# Designing a minibinder against alpha-ribazole phosphatase

The target was alpha-ribazole phosphatase from Bacteroidota.

Target sequence: MAIYFIRHTAPQIEKGICYGQSDIPLAATFDQEAVAIQRKIPGKIVLAYSSPLLRCRKLASILTGGQYVIDNRLLELNFGDWELMAWDQVPSQDLQAWMNDFVSQATPKGESYLNLFERTIDFWQSIEQLGKQENILVITHGGVIRAIQAYINSIPLEDSFSFKINYGHICKLSYGNNYWQHTDC

Starting minibinder: SLQREILELIEEVLDELDDFMRPAIMYILKFFAEAADDVDGERREEYRRERRDVAAFLERQRNFFEKSDNPKQPELYRLMKEFLERQQ

Predicted starting complex, target first:
């Protein structure tokens, strides 16, 4: 039995534009990406959870036939004032401050990566025991998957940015020998 | 030049980056694009601080650069370190 954390499929947005909790549409490749994901997960899923954003809900609906629960702890990082800005338009001093401590530094009117990590672990703890006995899907975002991988592998958050979490990435967590093991699909 | 090679590699790396690292790499791009012999006063001290911050970031994020599946990231890392050493 395993818990499958899945990053949504590609959004329709210009390269270099910041988005986190902004609700943006999906790219035209959605159907192809969804089919590829479906082939990599169990045929029967008992429980499913999704971020409330459209790009996650649409994938969750296809994968589960509409049988999923919305959970706000699964939202991507709130980038605050940077949302929908081109990254090259963010003031250099704000970028520098963030570069120097992007684990603990919140963006203006947004979240820090530590805030996202804390809500992700809170969610994990709410489903962990069920995941030992059932196959669970969690449709979410890159930041959340990065956080759960860092937690499960006991890696400091500042080192988690080396994880490559592509669109449609599947992080499989299986319980055995009294601990959770991470594999990518 | 070394500076030009760095700027070209940064652009190629940015095309494949996750959003979380883009702000840091964008700052580094601006730093290397504006790197020059400094002027007197506050600008010189500001540049030295910026250089220290970039150097510290590169050391903290060694694994991000060196363990990447994108072979341009380790190459970029080596070139940026070389550039900073030449300016000491």
């Amino acid at each position: 039995m395993a818990i499958y954390f899945i990053r949504h499929t590609a959004p329709q947005i210009e390269k270099g534009i910041c988005y986190g909790q902004s609700d943006i549409p999906l790219a035209a490749t959605f159907d192809q990406e969804a089919v590829a994901i479906q082939r990599k997960i169990p045929g029967k899923i008992v429980l499913a959870y999704s971020s409330p954003l459209l790009r996650c809900r649409k994938l969750a609906s296809i994968l589960t036939g509409g049988q999923y629960v919305i959970d706000n702890r699964l939202l991507e990082l709130n980038f605050g004032d940077w949302e929908l800005m081109a990254w090259d338009q963010v003031p250099s001093q704000d970028l520098q401050a963030w570069m120097n401590d992007f684990v603990s530094q919140a963006t203006p009117k947004g979240e820090s990566y530590l805030n996202l990590f804390e809500r992700t672990i809170d969610f994990w703890q709410s489903i962990e025991q069920l995941g030992k006995q059932e196959n669970i899907l969690v449709i979410t975002h890159g930041g959340v998957i990065r956080a759960i991988q860092a937690y499960i592998n006991s890696i400091p958050l500042e080192d988690s940015f080396s994880f490559k979490i592509n669109y449609g990435h599947i992080c499989k967590l299986s319980y055995g020998n009294n601990y959770w093991q991470h594999t990518d699909c | 030049s070394l500076q030009r090679e760095i700027l070209e590699l940064i652009e190629e790396v940015l095309d494949e980056l996750d959003d979380f690292m883009r702000p840091a790499i964008m700052y580094i791009l601006k730093f290397f694009a504006e790197a020059a012999d400094d002027v007197d006063g506050e600008r010189r001290e500001e540049y030295r601080r910026e250089r220290r911050d970039v150097a510290a970031f590169l050391e903290r994020q060694r694994n991000f650069f060196e363990k990447s599946d994108n072979p341009k990231q380790p190459e970029l890392y080596r070139l940026m370190k070389e550039f900073l050493e030449r300016q000491q």

Every structure and every effect on binding described here was predicted by computation, not measured.

## Round 1: I28V

The I28V mutation was predicted to be detrimental relative to the starting design. I28, on binder helix 2, had rested against the target's M99, and valine, one carbon shorter, made no lasting contact. Despite a new salt bridge between binder D15 and target K15, the missing reach probably mattered. The starting design was kept.

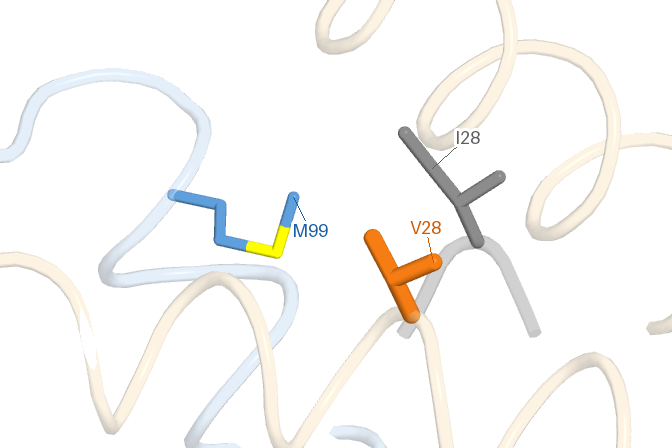
I28V beside target M99, with the old side chain in gray, the new one in orange and target residues in blue. Here and below, any dashes link polar atoms that lie close in one sampled model; only those that persist from model to model count as bonds in the text.

## Round 2: F57Y

Predicted binding strength for F57Y was far lower than for the best design so far. F57, on helix 3, had lain against target M99 and F102. Tyrosine adds only a hydroxyl, yet the variant could not be placed reliably. This greasy patch may not tolerate a polar group, though there were no dependable contacts to confirm that.

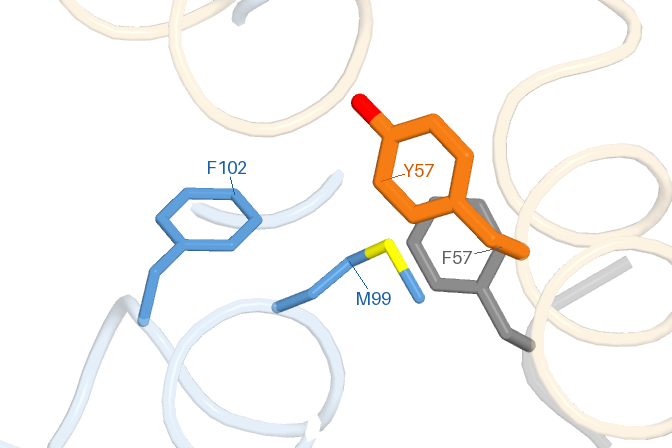
F57Y with target M99 and F102.

## Round 3: P23A

P23A yielded a binder expected to grip the target less firmly. The proline, early in helix 2, had nestled among target W82, W87 and W98, and alanine lost touch with W82. Proline rings stack well against aromatic faces, and a methyl group was presumably a poor substitute.

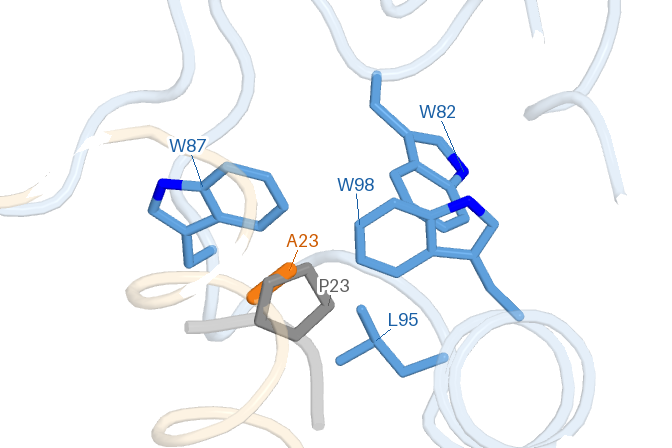
P23A among target W82, W87, L95 and W98.

## Round 4: Y27M

Y27M weakened predicted binding. On helix 2, Y27 had covered target S92, L95, Q96 and M99 and hydrogen-bonded to Q96. Methionine kept much of the packing but gave up S92 and the hydrogen bond, suggesting that this partly polar surface suits a broad ring with a polar tip.

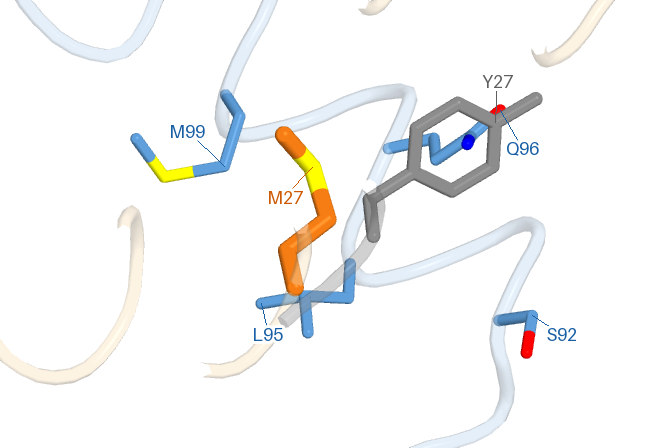
Y27M with target S92, L95, Q96 and M99.

## Round 5: E50Y

The computed effect of E50Y was neutral. E50, on helix 3, had only grazed target Q96, and tyrosine found no steady partner, so there was apparently little to lose or gain. The mutation was not kept.

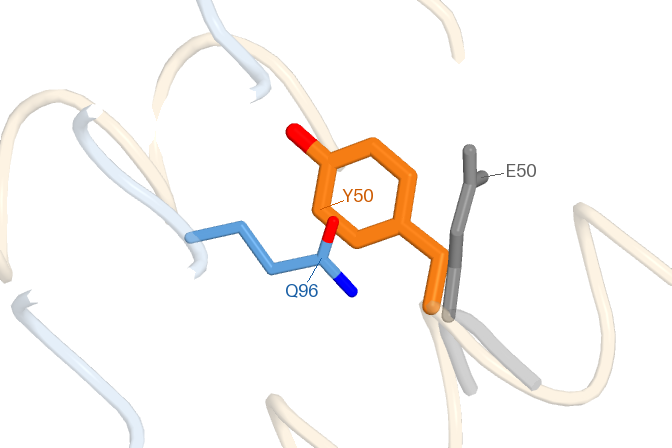
E50Y near target Q96.

## Round 6: A24F

When A24F was modeled, the complex was about as stable as before. A24, on helix 2, had touched target M99, and phenylalanine also reached W98 and F102. However, binder F20 lost target L77 and binder P23 lost W98, so the ring seems to have gained contacts at its neighbors' expense. Alanine stayed.

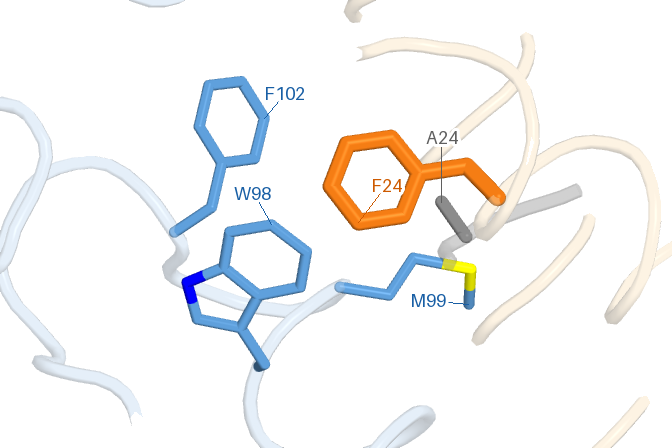
A24F with target W98, M99 and F102.

## Round 7: I28H

I28H was judged detrimental to predicted binding. Like valine, histidine failed to hold target M99. The binder also shifted, and its F20, P23 and Y27 came away from target L77, W98 and L95, respectively. Isoleucine's length and nonpolar shape probably helped seat helix 2.

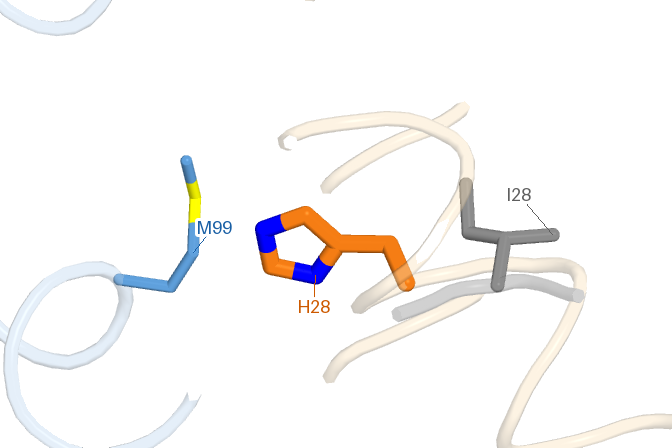
I28H near target M99, with the old binder laid onto the new pose.

## Round 8: F20M

Modeled binding for F20M appeared stronger than for the best design so far. From the loop before helix 2, F20 had contacted target E76, L77, F79, Y113, G143 and F161. Methionine let go of E76 and F79 but kept the others, and its backbone gained a hydrogen bond to target W98. The slimmer, flexible side chain may have let the loop settle into position for that bond. F20M was carried forward.

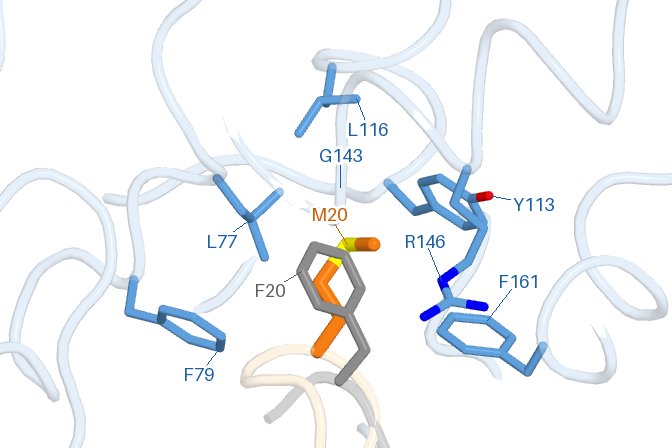
F20M among target L77, F79, Y113, L116, G143, R146 and F161.

## Round 9: R60I

R60I gave a much looser predicted grip than the F20M design. R60, on helix 3, had hydrogen-bonded to the backbone of target M99, which an isoleucine side chain cannot do. The bonds from binder M20 to target W98 and binder D53 to target N100 also disappeared, so the arginine may have steadied a wider network.

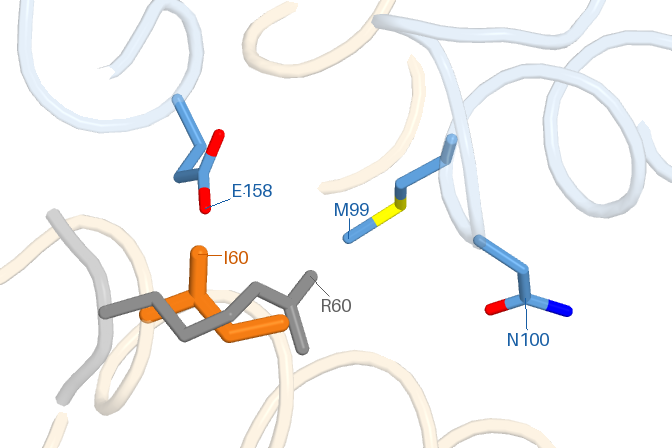
R60I with target M99, N100 and E158.

## Round 10: I28V

I28V, now made alongside M20, sharply weakened predicted binding. Valine only brushed target M99, binder K30 and P23 changed partners, and both R22 and P23 of the binder left target W87. The M20 backbone bond to target W98 was lost as well. A small trim here seemed enough to unsettle the helix.

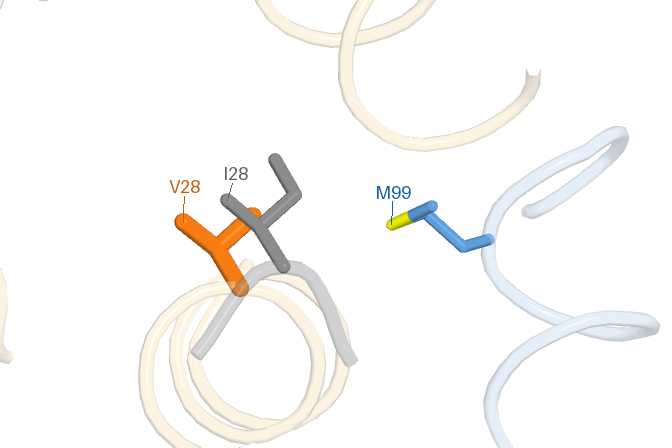
I28V beside target M99.

## Round 11: P23Q

The predicted effect of P23Q was strongly negative. Glutamine kept target W98 but traded W82 and W87 for C18 and F79, and the M20 backbone bond was lost. A long, polar side chain was probably a poor match for the tryptophan cluster.

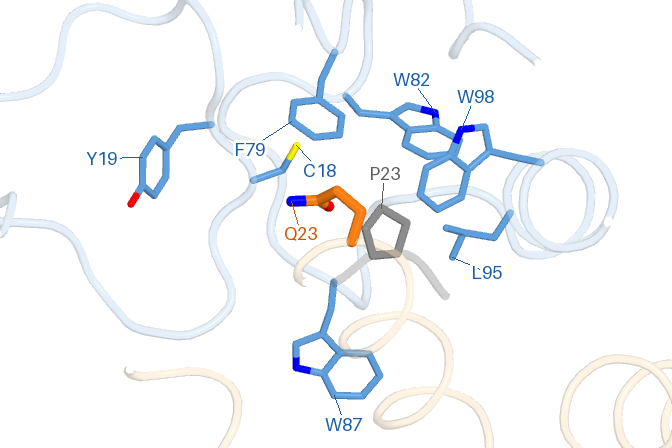
P23Q among target C18, Y19, F79, W82, W87, L95 and W98.

## Round 12: P23I

When P23I was modeled, the complex was greatly destabilized. Isoleucine touched target C18, F79, W82 and W98 but missed W87. Binder I28 came off target M99, and the M20 backbone bond broke again. Being hydrophobic was evidently not sufficient at this position.

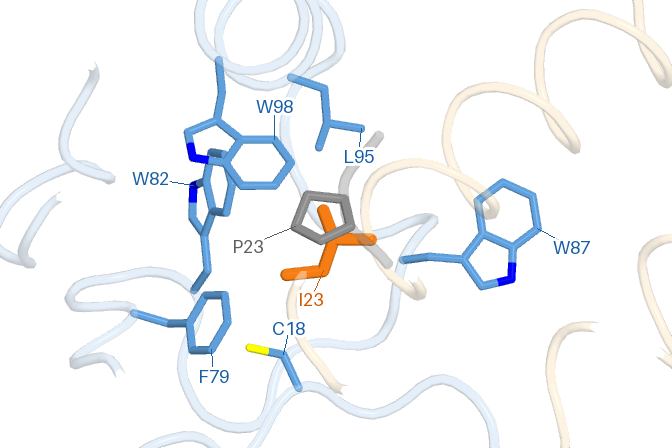
P23I among target C18, F79, W82, W87, L95 and W98.

## Round 13: D19Q

D19Q came out as beneficial in the prediction. The binder's loop residue D19 had made only glancing contact with target Y19 and F79. Glutamine lay against both and hydrogen-bonded to the Y19 backbone, while binder D18 gained packing against target R146. Longer, uncharged and able to donate a hydrogen bond, glutamine plausibly suited this aromatic edge better. It joined M20 in the best design so far.

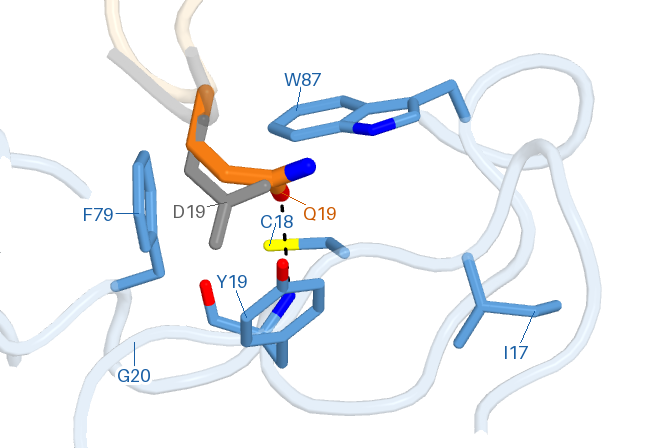
D19Q with target I17, C18, Y19, G20, F79 and W87.

## Round 14: Q73F

Predicted binding strength for Q73F was level with the best design so far. Neither residue at this helix 4 position made steady contact with the target. Some polar contacts changed elsewhere, with binder Q19 swapping the target's Y19 backbone for R7, but to no clear net effect. Q73 was retained.

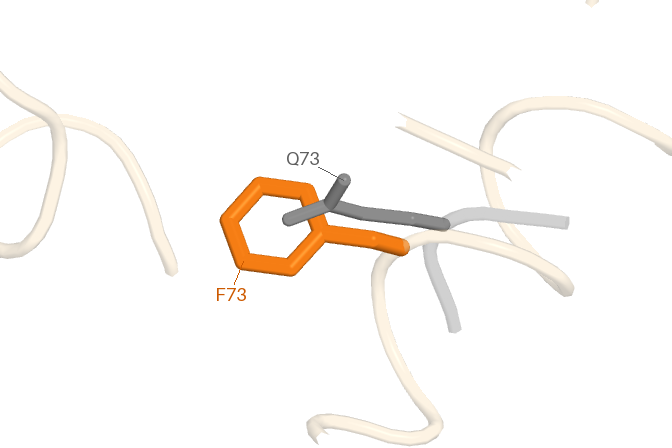
Q73F, with no target residue close enough to be drawn.

## Round 15: P23I

P23I, this time with Q19 present, yielded a binder predicted to hold the target far less firmly. Isoleucine kept target W82, W87 and W98 and added F79, yet the M20 backbone bond was lost once more. With alanine, glutamine and isoleucine all faring worse, proline's compact shape and backbone constraint likely mattered beyond simply touching the tryptophans.

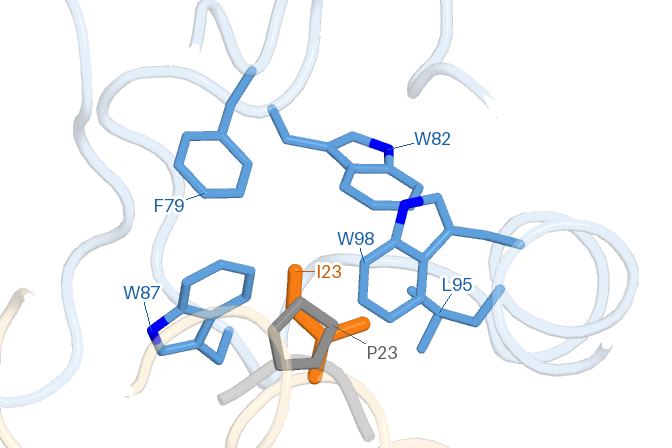
P23I among target F79, W82, W87, L95 and W98.

## Round 16: M21I

M21I left predicted binding essentially unchanged. At the start of helix 2, isoleucine leaned on target F161 as methionine had, suggesting that either nonpolar shape would serve. Binder M20 lost packing against target W98, and binder M26 against L95, at no clear cost. Methionine stayed.

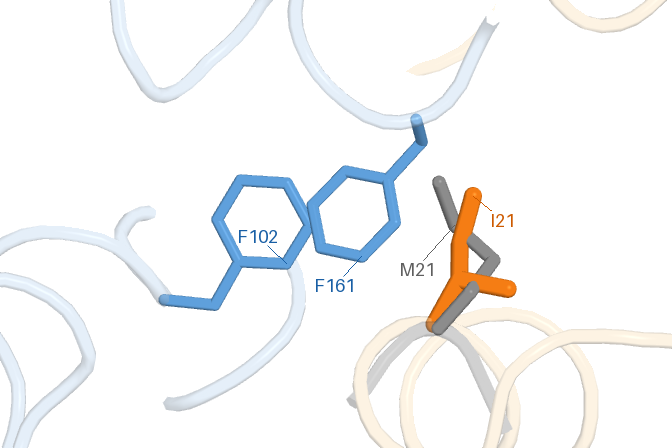
M21I with target F102 and F161.

## Round 17: F57D

The modeled effect of F57D was severely negative. In the best design so far, F57 lay against target M99, whereas the aspartate variant had no trustworthy placement. Aspartate removes the ring and introduces a charge. Together with the tyrosine result, this suggested that the site needs a wholly nonpolar side chain.

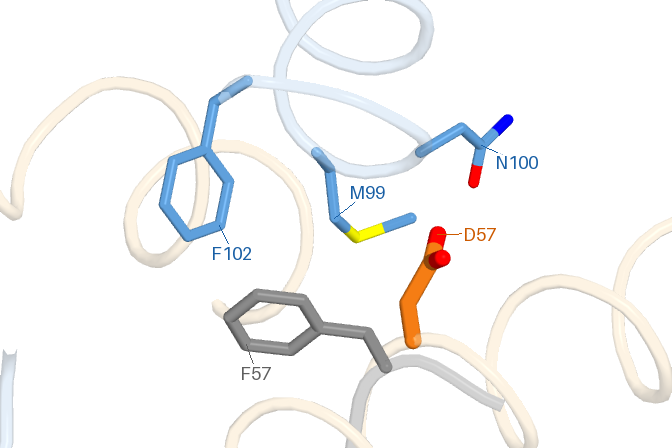
F57D with target M99, N100 and F102, the variant laid onto the earlier design's pose.

## Round 18: R22K

When R22K was modeled, the complex was stabilized. Lysine lay against target W87 from helix 2, as arginine had, and both can offer an indole ring an aliphatic stem and a positive charge. The only new contact was between binder D18 and target F161, so the contacts did not really explain the gain. R22K was kept.

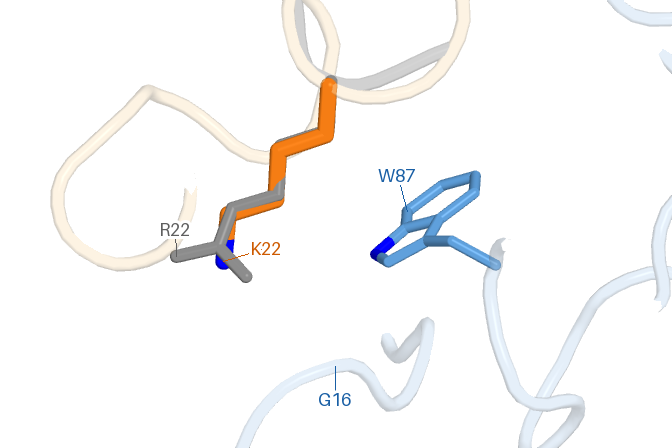
R22K with target G16 and W87.

## The final design

The best design overall combined F20M, D19Q and R22K. It was predicted to bind far better than the starting design, with a confidently modeled interface.

Final minibinder: SLQREILELIEEVLDELDQMMKPAIMYILKFFAEAADDVDGERREEYRRERRDVAAFLERQRNFFEKSDNPKQPELYRLMKEFLERQQ

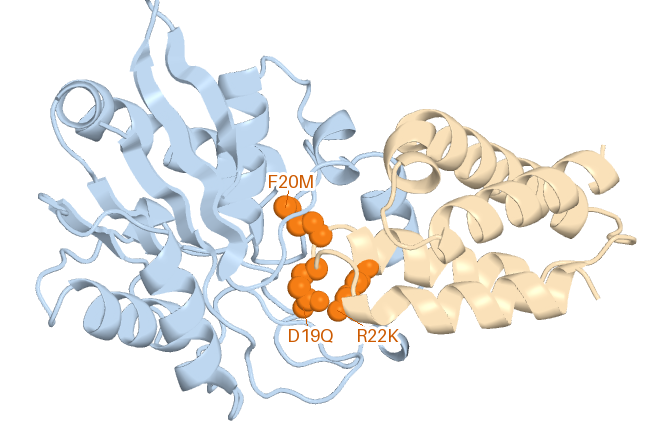
The final complex, with the target in pale blue, the binder in pale orange and the side chains that differ from the start as orange spheres.

## What this target wants from a binder

The predictions favor a closely fitted hydrophobic core. That means binder P23 among target W82, W87 and W98, binder I28 and an unmodified F57 ring against target M99, and binder Y27 spanning the target surface from S92 to M99.

In and just after the binder's loop, they favor a neutral glutamine at 19 beside target Y19 and F79, a flexible methionine at 20 against target L77, Y113 and F161, and lysine over arginine at 22 against target W87. The M20 backbone bond to target W98 looks worth protecting, since its loss repeatedly accompanied large predicted setbacks.

Around the core, they favor a long hydrogen-bond donor, R60, reaching the target's M99 backbone. The final model also held salt bridges from binder D15 and D18 to target K15 and R146, and hydrogen bonds from binder D53 to target Q96 and N100, though those binder positions were never mutated.

The predictions argue against replacing P23, shortening I28 or making it polar, removing the ring and hydroxyl of Y27, adding polarity at 57, or placing a short hydrophobe at 60. Aromatic rings added at binder positions 24, 50 and 73 brought no predicted benefit, so fit appears to matter more to this target than bulk.